A tyrosine on a helix marks one end of the binding site on this target, a thioesterase from Pseudomonadota. From there the site runs along a helical surface and the edge of a neighbouring β-strand.

Target sequence: MGDKYPLVECNRSWLYQCTLLDSAVGCAIQTQLPKGKGYTTLEIKVNMMRPLTQELPVIRAEGRTLHVGRQTAVAEGKIIGVDGKVYAHATTTCLIFDI

Starting minibinder, 81 residues: MKISKEKLEELLKLASELKGSERKAAQLARELNKYVGPFDRVIIEYYLPNGIMIIRMINKDYEITFIIDKDGNVTIEIEKL

Backbone model:
């Protein structure tokens, strides 16, 4: 096998963590929006703080809103292991619009 | 907010008809927000061996759990805290 990206097909990859973080913060924002409002992500920043170094059976992401205004929302997300440690952190800024 | 039994049964029926991914879970969460929201925290767990996704939405009054299997079947559990 030649040189290639590190195990990108690994279910524990940073890509999975980023995907779950994006979903968790998005769901958190969505649960705070009134009917007739949508959102779209303006930016998301992810900090990978701790590697997933074992075959963990579950990846857990927590999301919560920090701010929900008339036109913008901000949310925070974390990948948290069963050990209670934070493996990754994200913040996102989203635009809120009328549907 | 307190939800009526009839509205809860409507939501469970809607949930059973919504199969799928985290996107469909977010759509269902939007509908639930009208009755039991807003929620303070969302937790998503993805179980790698069997492809089960669990989404928990939590506020001071309720914890709502969506269990989505690999085939997209959705089960909803609602617990008053």
């Amino acid at each position: 096998m030649g040189d290639k990206y590190p195990l990108v097909e690994c279910n524990r990859s940073w890509l999975y963590q980023c995907t779950l973080l994006d979903s968790a913060v998005g769901c958190a924002i969505q649960t705070q929006l009134p009917k007739g409002k949508g959102y779209t992500t303006l930016e998301i920043k992810v900090n990978m703080m701790r590697p997933l170094t074992q075959e963990l059976p579950v990846i857990r992401a927590e999301g919560r809103t920090l701010h929900v205004g008339r036109q913008t929302a901000v949310a925070e997300g974390k990948i948290i292991g069963v050990d209670g440690k934070v493996y990754a952190h994200a913040t996102t800024t989203c635009l809120i619009f009328d549907i | 907010m307190k939800i009526s039994k009839e509205k809860l049964e409507e939501l469970l029926k809607l949930a059973s008809e919504l199969k799928g991914s985290e996107r469909k879970a977010a759509q269902l969460a939007r509908e639930l927000n009208k009755y039991v929201g807003p929620f303070d925290r969302v937790i998503i767990e993805y179980y790698l061996p069997n492809g089960i996704m669990i989404i928990r939405m939590i506020n001071k009054d309720y914890e709502i759990t969506f269990i989505i299997d690999k085939d997209g079947n959705v089960t909803i559990e609602i617990e008053k805290l």

All structures here are computed, and every statement about binding comes from a predicted score for the interface, not from measurement.

In the starting model, binder Val42, Ile44, Tyr46 and Leu48 pair backbone to backbone with target Gly63, Ala61, Ile59 and Pro57. The binder's second helix and nearby loops meet the target's helical surface. Each candidate is made from, and compared with, the parent, meaning the best design so far.

With p.Tyr46His, predicted binding is stronger. In the binder's first strand, tyrosine lies against target Tyr16 and Leu20. Histidine gives up Leu20 but stays against Tyr16 and adds a hydrogen bond to it, while the backbone still pairs with target Ile59. The smaller ring probably places a polar atom where Tyr16 can use it. This candidate becomes the parent.

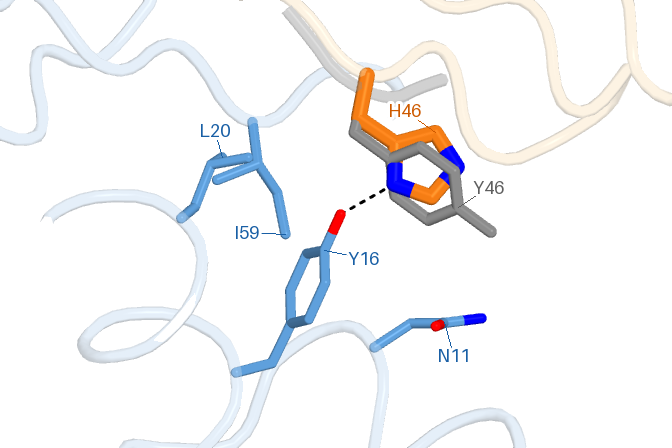
The p.Tyr46His site, with the old side chain gray, the new one orange, and target Asn11, Tyr16, Leu20 and Ile59 blue. Here and below, any dashes link polar atoms that lie close in one sampled model; only those that persist from model to model count as bonds in the text.

Predicted affinity decreases with p.Ile44Val. Isoleucine reaches from the binder strand to Leu20, Ser23 and Ala24 on the target's helical surface. Valine, one carbon shorter, keeps the backbone bond to target Ala61 but touches only Ala24 of that group, which likely leaves the space underfilled.

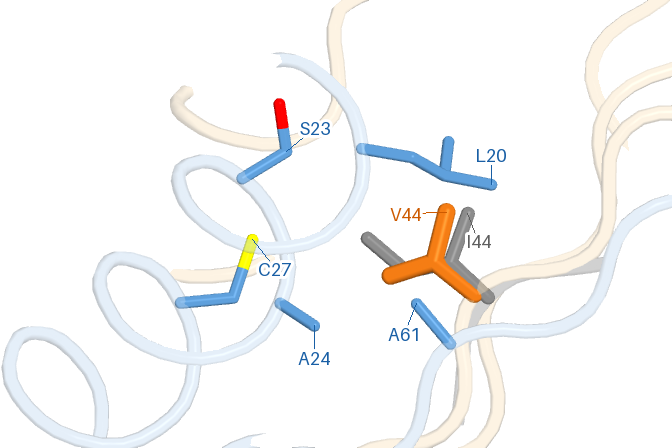
Mutation p.Ile44Val beside target Leu20, Ser23, Ala24, Cys27 and Ala61.

The candidate p.Glu22Pro + p.Val36Gly + p.Phe39Tyr is far superior by the score. In a binder loop, Glu22 hydrogen-bonds to target Ser23 and touches Ser23 and Cys27. Proline instead lies against target Tyr16, Thr19, Leu20 and Ser23, bonding to Ser23 through its backbone. A rigid, nonpolar ring plausibly suits this partly hydrophobic patch.

Binder position 36 has no lasting target contact before or after. Binder Tyr39 keeps the backbone hydrogen bond to target Gln32 and adds both a backbone bond and packing with Thr31. Elsewhere, binder Arg23, Ala26 and Asn33 gain contacts with target Thr19, Tyr39 and Thr31 respectively, while binder Arg30 loses a bond to the backbone of target Lys37. This comparison cannot divide the credit, and all three mutations pass into the new parent alongside His46.

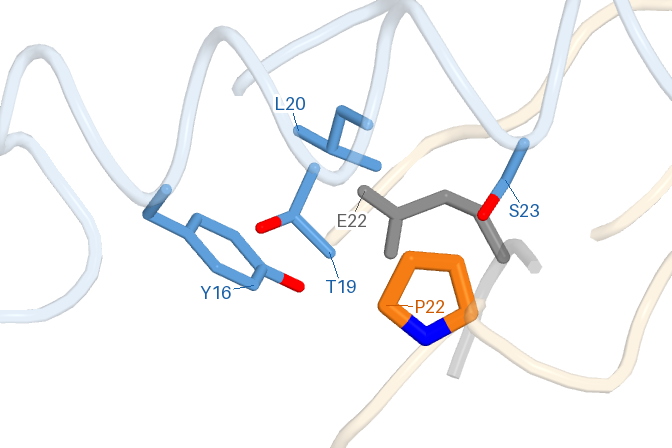
Mutation p.Glu22Pro near target Tyr16, Thr19, Leu20 and Ser23, with the old binder laid onto the new pose.

For p.Gly37Glu, predicted binding is much weaker. The loop glycine has no persistent target contact, and glutamate only grazes target Thr31. Binder Asn33 even gains a hydrogen bond to the backbone of target Gln30, so the contacts do not explain the loss. The loop may need a backbone shape that glycine adopts more easily.

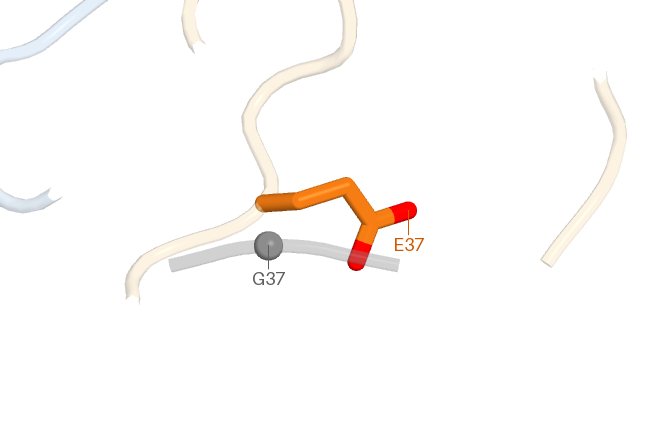
Mutation p.Gly37Glu, with no target residue near enough to be drawn.

Combining p.Ala26Leu + p.Glu45Asp + p.Pro49Glu decreases predicted affinity sharply. On the binder's second helix, leucine keeps alanine's contact with target Tyr39 and adds Gly26 and Cys27. Binder Asp45 preserves the salt bridge to target Arg60, whereas Glu49 loses proline's contact with target Pro57. Binder Pro22 also stops resting on target Thr19 and Ser23. The lost packing may outweigh what leucine adds, though no single mutation can be blamed.

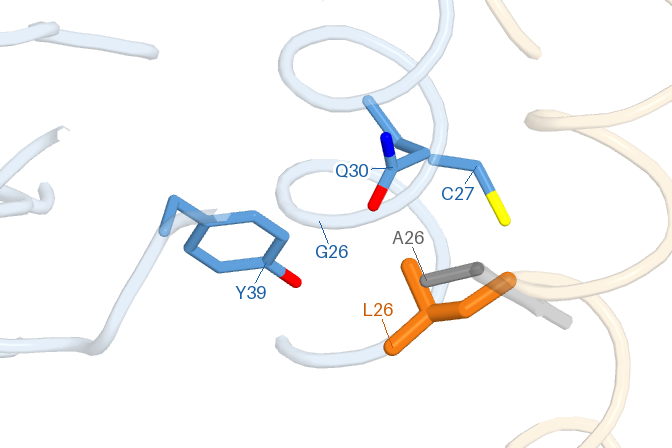
Mutation p.Ala26Leu among target Gly26, Cys27, Gln30 and Tyr39.

The related set p.Ala26Leu + p.Pro38Lys + p.Glu45Asp is inferior to the parent by the score. Here binder Leu26 meets target Gln30 and Tyr39, and Asp45 again holds target Val58 and Arg60. Binder Pro38 rests on target Gln32, but lysine merely brushes Thr31 and Gln32, and binder Pro22 loses its packing against target Ser23. Both candidates containing Leu26 and Asp45 fall behind, yet neither separates those mutations from each other or from the loss of a proline.

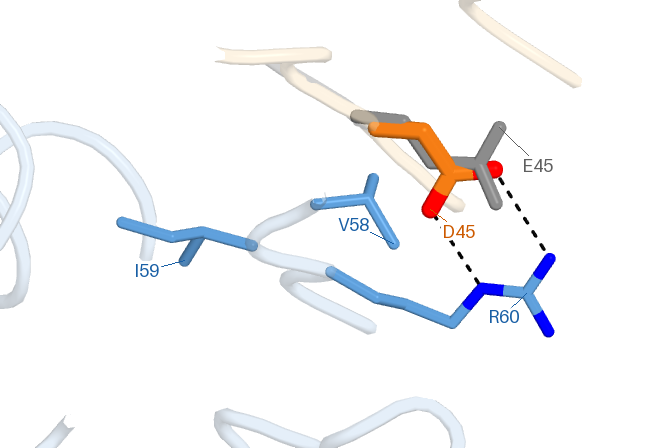
Mutation p.Glu45Asp opposite target Val58, Ile59 and Arg60.

The reversion p.Tyr39Phe makes predicted binding much weaker. Phenylalanine retains the backbone bonds to target Thr31 and Gln32 and the packing against Thr31, so local contacts do not account for the result. The difference appears at binder Pro22, which loses target Tyr16, Thr19 and Leu20. This single mutation shows that the hydroxyl of binder Tyr39 matters to the prediction in this parent, perhaps by steadying the way the binder sits.

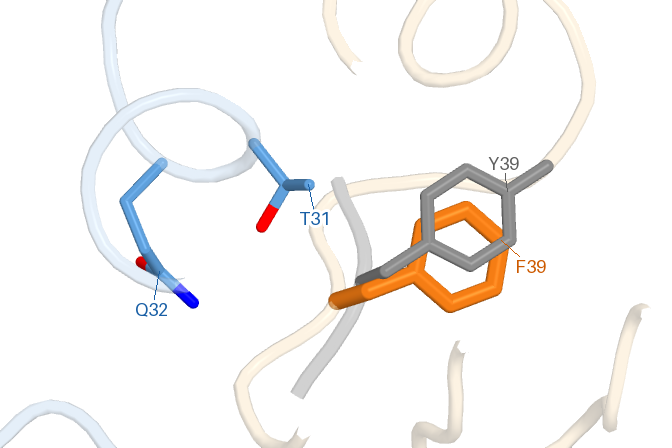
Mutation p.Tyr39Phe next to target Thr31 and Gln32.

With p.Tyr39Pro + p.Leu48Phe + p.Pro49Arg, predicted affinity decreases. Binder Pro39 still touches target Thr31 but loses the backbone bond to it, consistent with proline's lack of an amide hydrogen. Phe48 trades leucine's contacts with target Asn11 and Arg12 for packing against Pro57, which binder position 49 no longer holds. Binder Pro22 again loses target Tyr16, Thr19 and Leu20. New contacts, including a hydrogen bond from binder Arg23 to target Tyr39, apparently do not compensate.

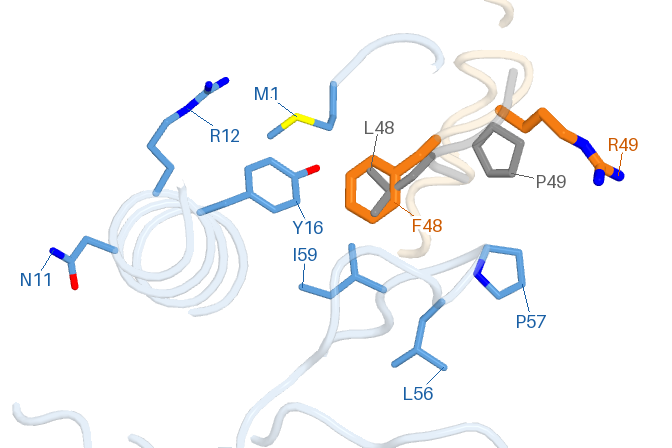
Mutations p.Leu48Phe + p.Pro49Arg with target residues including Asn11, Arg12, Pro57 and Ile59.

Repeated in the current parent, p.Ile44Val is far inferior by the score. As before, valine keeps target Ala24 and Ala61 but falls short of Leu20 and Ser23. Now binder Pro22 also loses target Tyr16 and Thr19, along with its hydrogen bond to Ser23. Binder positions 22 and 44 share a patch of the target, so shortening one side chain may unsettle the other.

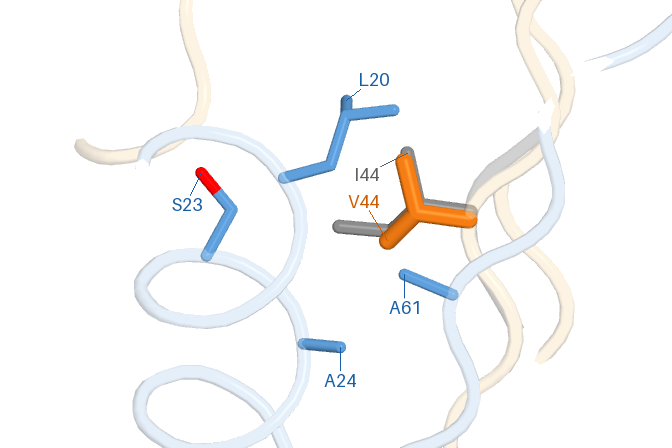
Mutation p.Ile44Val facing target Leu20, Ser23, Ala24 and Ala61.

Predicted binding is much weaker with p.Arg30Ile. From the binder's second helix, arginine reaches both Gln30 and Ile99 of the target, while isoleucine reaches only Gln30. Binder Ala26 loses target Tyr39, Pro22 loses target Tyr16 and Thr19, and binder Lys34 comes near the similarly charged target Lys35. Arginine makes no salt bridge here, so its length may be what counts.

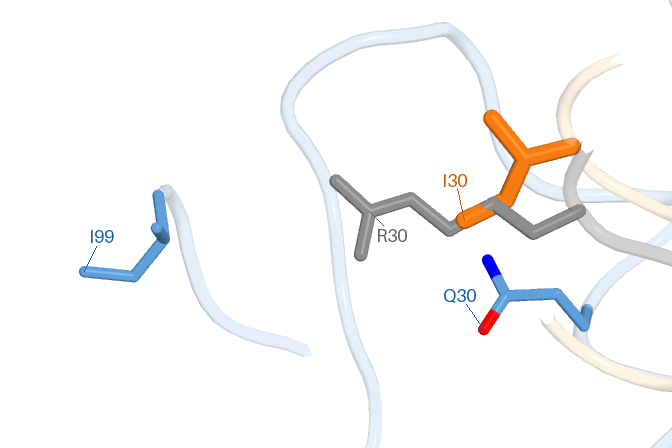
Mutation p.Arg30Ile with target Gln30 and Ile99.

The mutation p.Ala29Tyr brings a large decrease in predicted affinity. Alanine on the binder's second helix sits against target Cys27, whereas tyrosine finds no stable partner on the target. Binder Pro22 also parts from target Tyr16, Thr19 and Leu20. The ring is probably too large for a place where the two helices approach closely.

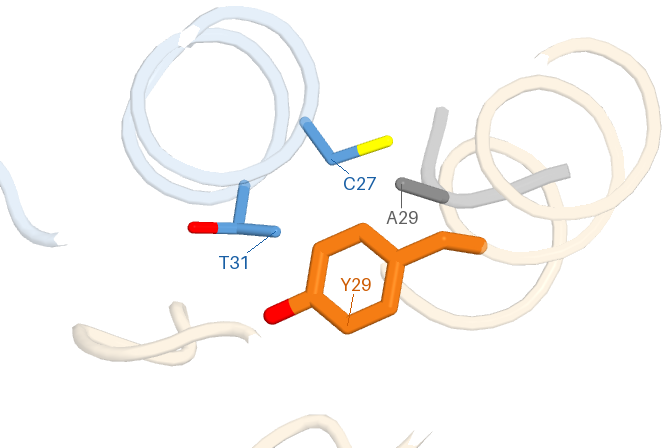
Mutation p.Ala29Tyr near target Cys27 and Thr31.

By the score, p.Ile44Gln is far inferior. Glutamine keeps the backbone pairing with target Ala61 and hydrogen-bonds to Ser23, but gives up isoleucine's packing against Leu20, Ser23 and Ala24. Binder Pro22 loses target Tyr16 and Leu20, and binder Arg23 loses target Thr19. A polar bond seems a poor exchange for nonpolar filling here.

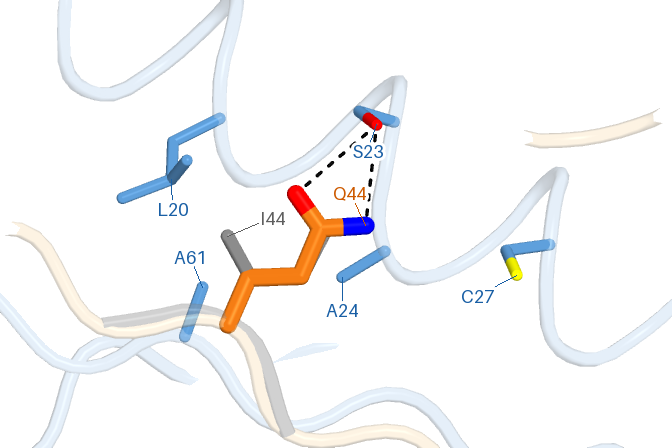
Mutation p.Ile44Gln beside target Leu20, Ser23, Ala24, Cys27 and Ala61.

For p.Pro22Glu + p.Tyr39Lys + p.His46Glu, predicted binding is much weaker. In the parent, Pro22 and His46 both meet target Tyr16, while binder Tyr39 holds target Thr31 and Gln32. The candidate cannot be placed reliably on the target, so its contacts are unknown. Putting charges against these uncharged surfaces may be costly, although earlier designs do dock with Glu22.

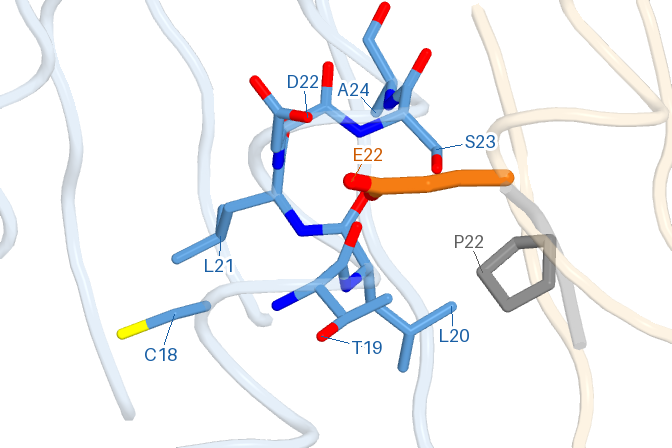
Mutation p.Pro22Glu by target residues Cys18 through Ala24, with the candidate laid onto the parent's pose.

Predicted affinity decreases steeply with p.Pro22Arg + p.Ile44Pro + p.Glu45Pro. No trustworthy docked arrangement emerges here either. The mutations replace two residues that cover target Leu20 and Ser23, plus the salt-bridge partner of target Arg60. Consecutive prolines would be expected to distort the binder strand, and Pro44 cannot donate a backbone hydrogen bond to target Ala61, but their effect cannot be separated from that of Arg22.

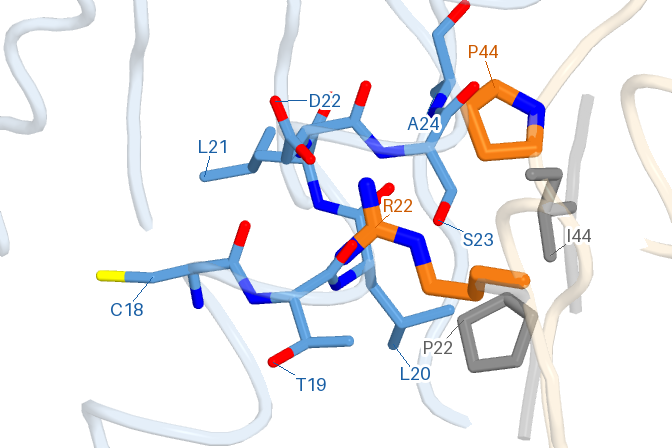
Mutations p.Pro22Arg + p.Ile44Pro by target residues Cys18 through Ala24, with the candidate superposed on the parent's pose.

With p.Ile43Met + p.Ile44Met + p.Leu48Tyr, predicted binding is about unchanged. Binder Met43 keeps target Glu62 but loses Arg60. Met44 reproduces isoleucine's contacts with target Leu20, Ser23 and Ala24, fitting a need for nonpolar reach. Tyr48 retains leucine's contacts and adds a hydrogen bond to the backbone of target Asn11. Binder Arg23 gains a salt bridge to target Asp22, while binder Pro22 loses packing against target Tyr16, Leu20 and Ser23. Gains and losses may cancel, and the parent is retained.

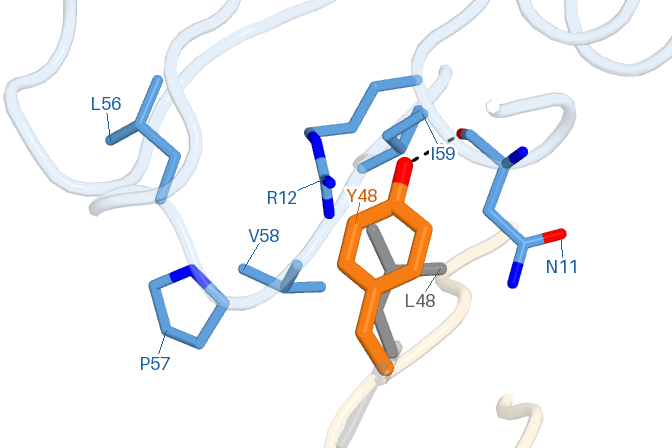
Mutation p.Leu48Tyr among target Asn11, Arg12 and Leu56 through Ile59.

The candidate p.Arg30Leu is markedly inferior by the score. Like isoleucine, leucine keeps target Gln30 and loses Ile99. Binder Ala26 again leaves target Tyr39, and Pro22 leaves target Tyr16 and Thr19. Leucine is comfortable in helices, so the shared result points more to arginine's reach or polar tip than to a problem with isoleucine's branching.

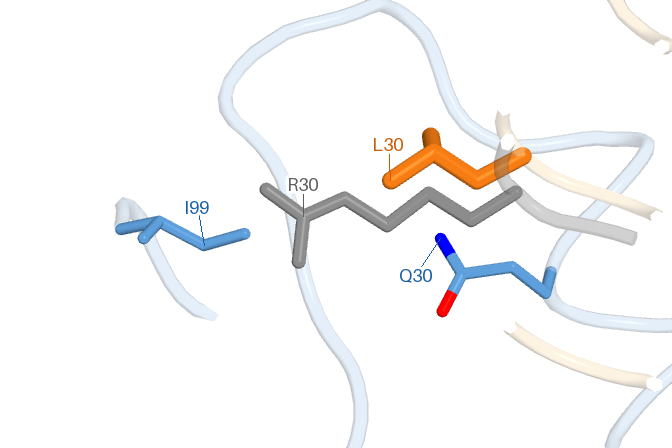
Mutation p.Arg30Leu alongside target Gln30 and Ile99.

The best design overall carries p.Glu22Pro + p.Val36Gly + p.Phe39Tyr + p.Tyr46His. Its predicted binding is much stronger than that of the starting design, and its interface is modelled with confidence.

Final sequence: MKISKEKLEELLKLASELKGSPRKAAQLARELNKYGGPYDRVIIEHYLPNGIMIIRMINKDYEITFIIDKDGNVTIEIEKL

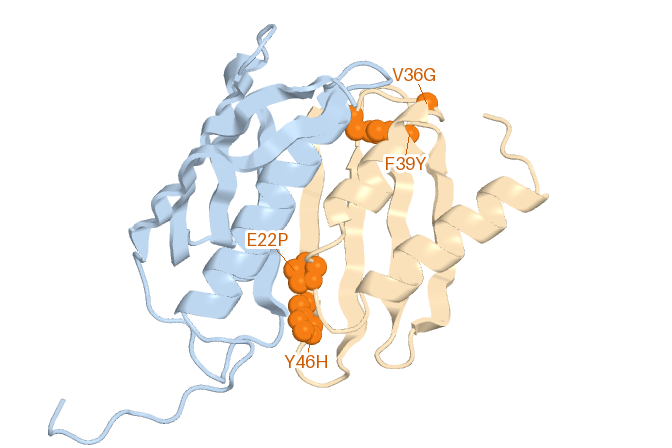
The whole final complex, with the target pale blue, the binder pale orange, and side chains that differ from the start as orange spheres.

The predictions favor a binder whose backbone, at positions 42, 44, 46 and 48, pairs with the target edge from Pro57 to Gly63. Binder position 44 needs a nonpolar side chain long enough to reach target Leu20 and Ser23: isoleucine serves, and methionine is tolerated in combination. Histidine is preferred to tyrosine at 46, where it bonds to target Tyr16. Binder Glu45, Leu48 and Pro49 supply a salt bridge to target Arg60 and packing at the strand's end, though none is tested alone.

On the helical side, the predictions favor binder tyrosine at 39, arginine at 30, a small residue at 29 and glycine at 37. Binder Pro22 covers target Tyr16, Thr19, Leu20 and Ser23, and loses part of that patch in many of the lower-scoring candidates, although its own contribution is never isolated. The changes to avoid are a shorter or polar side chain at 44, bulk at 29, a shorter aliphatic residue at 30 and removal of the hydroxyl at 39. Combinations that put prolines in the pairing strand or several new charges against uncharged target surface are also disfavored.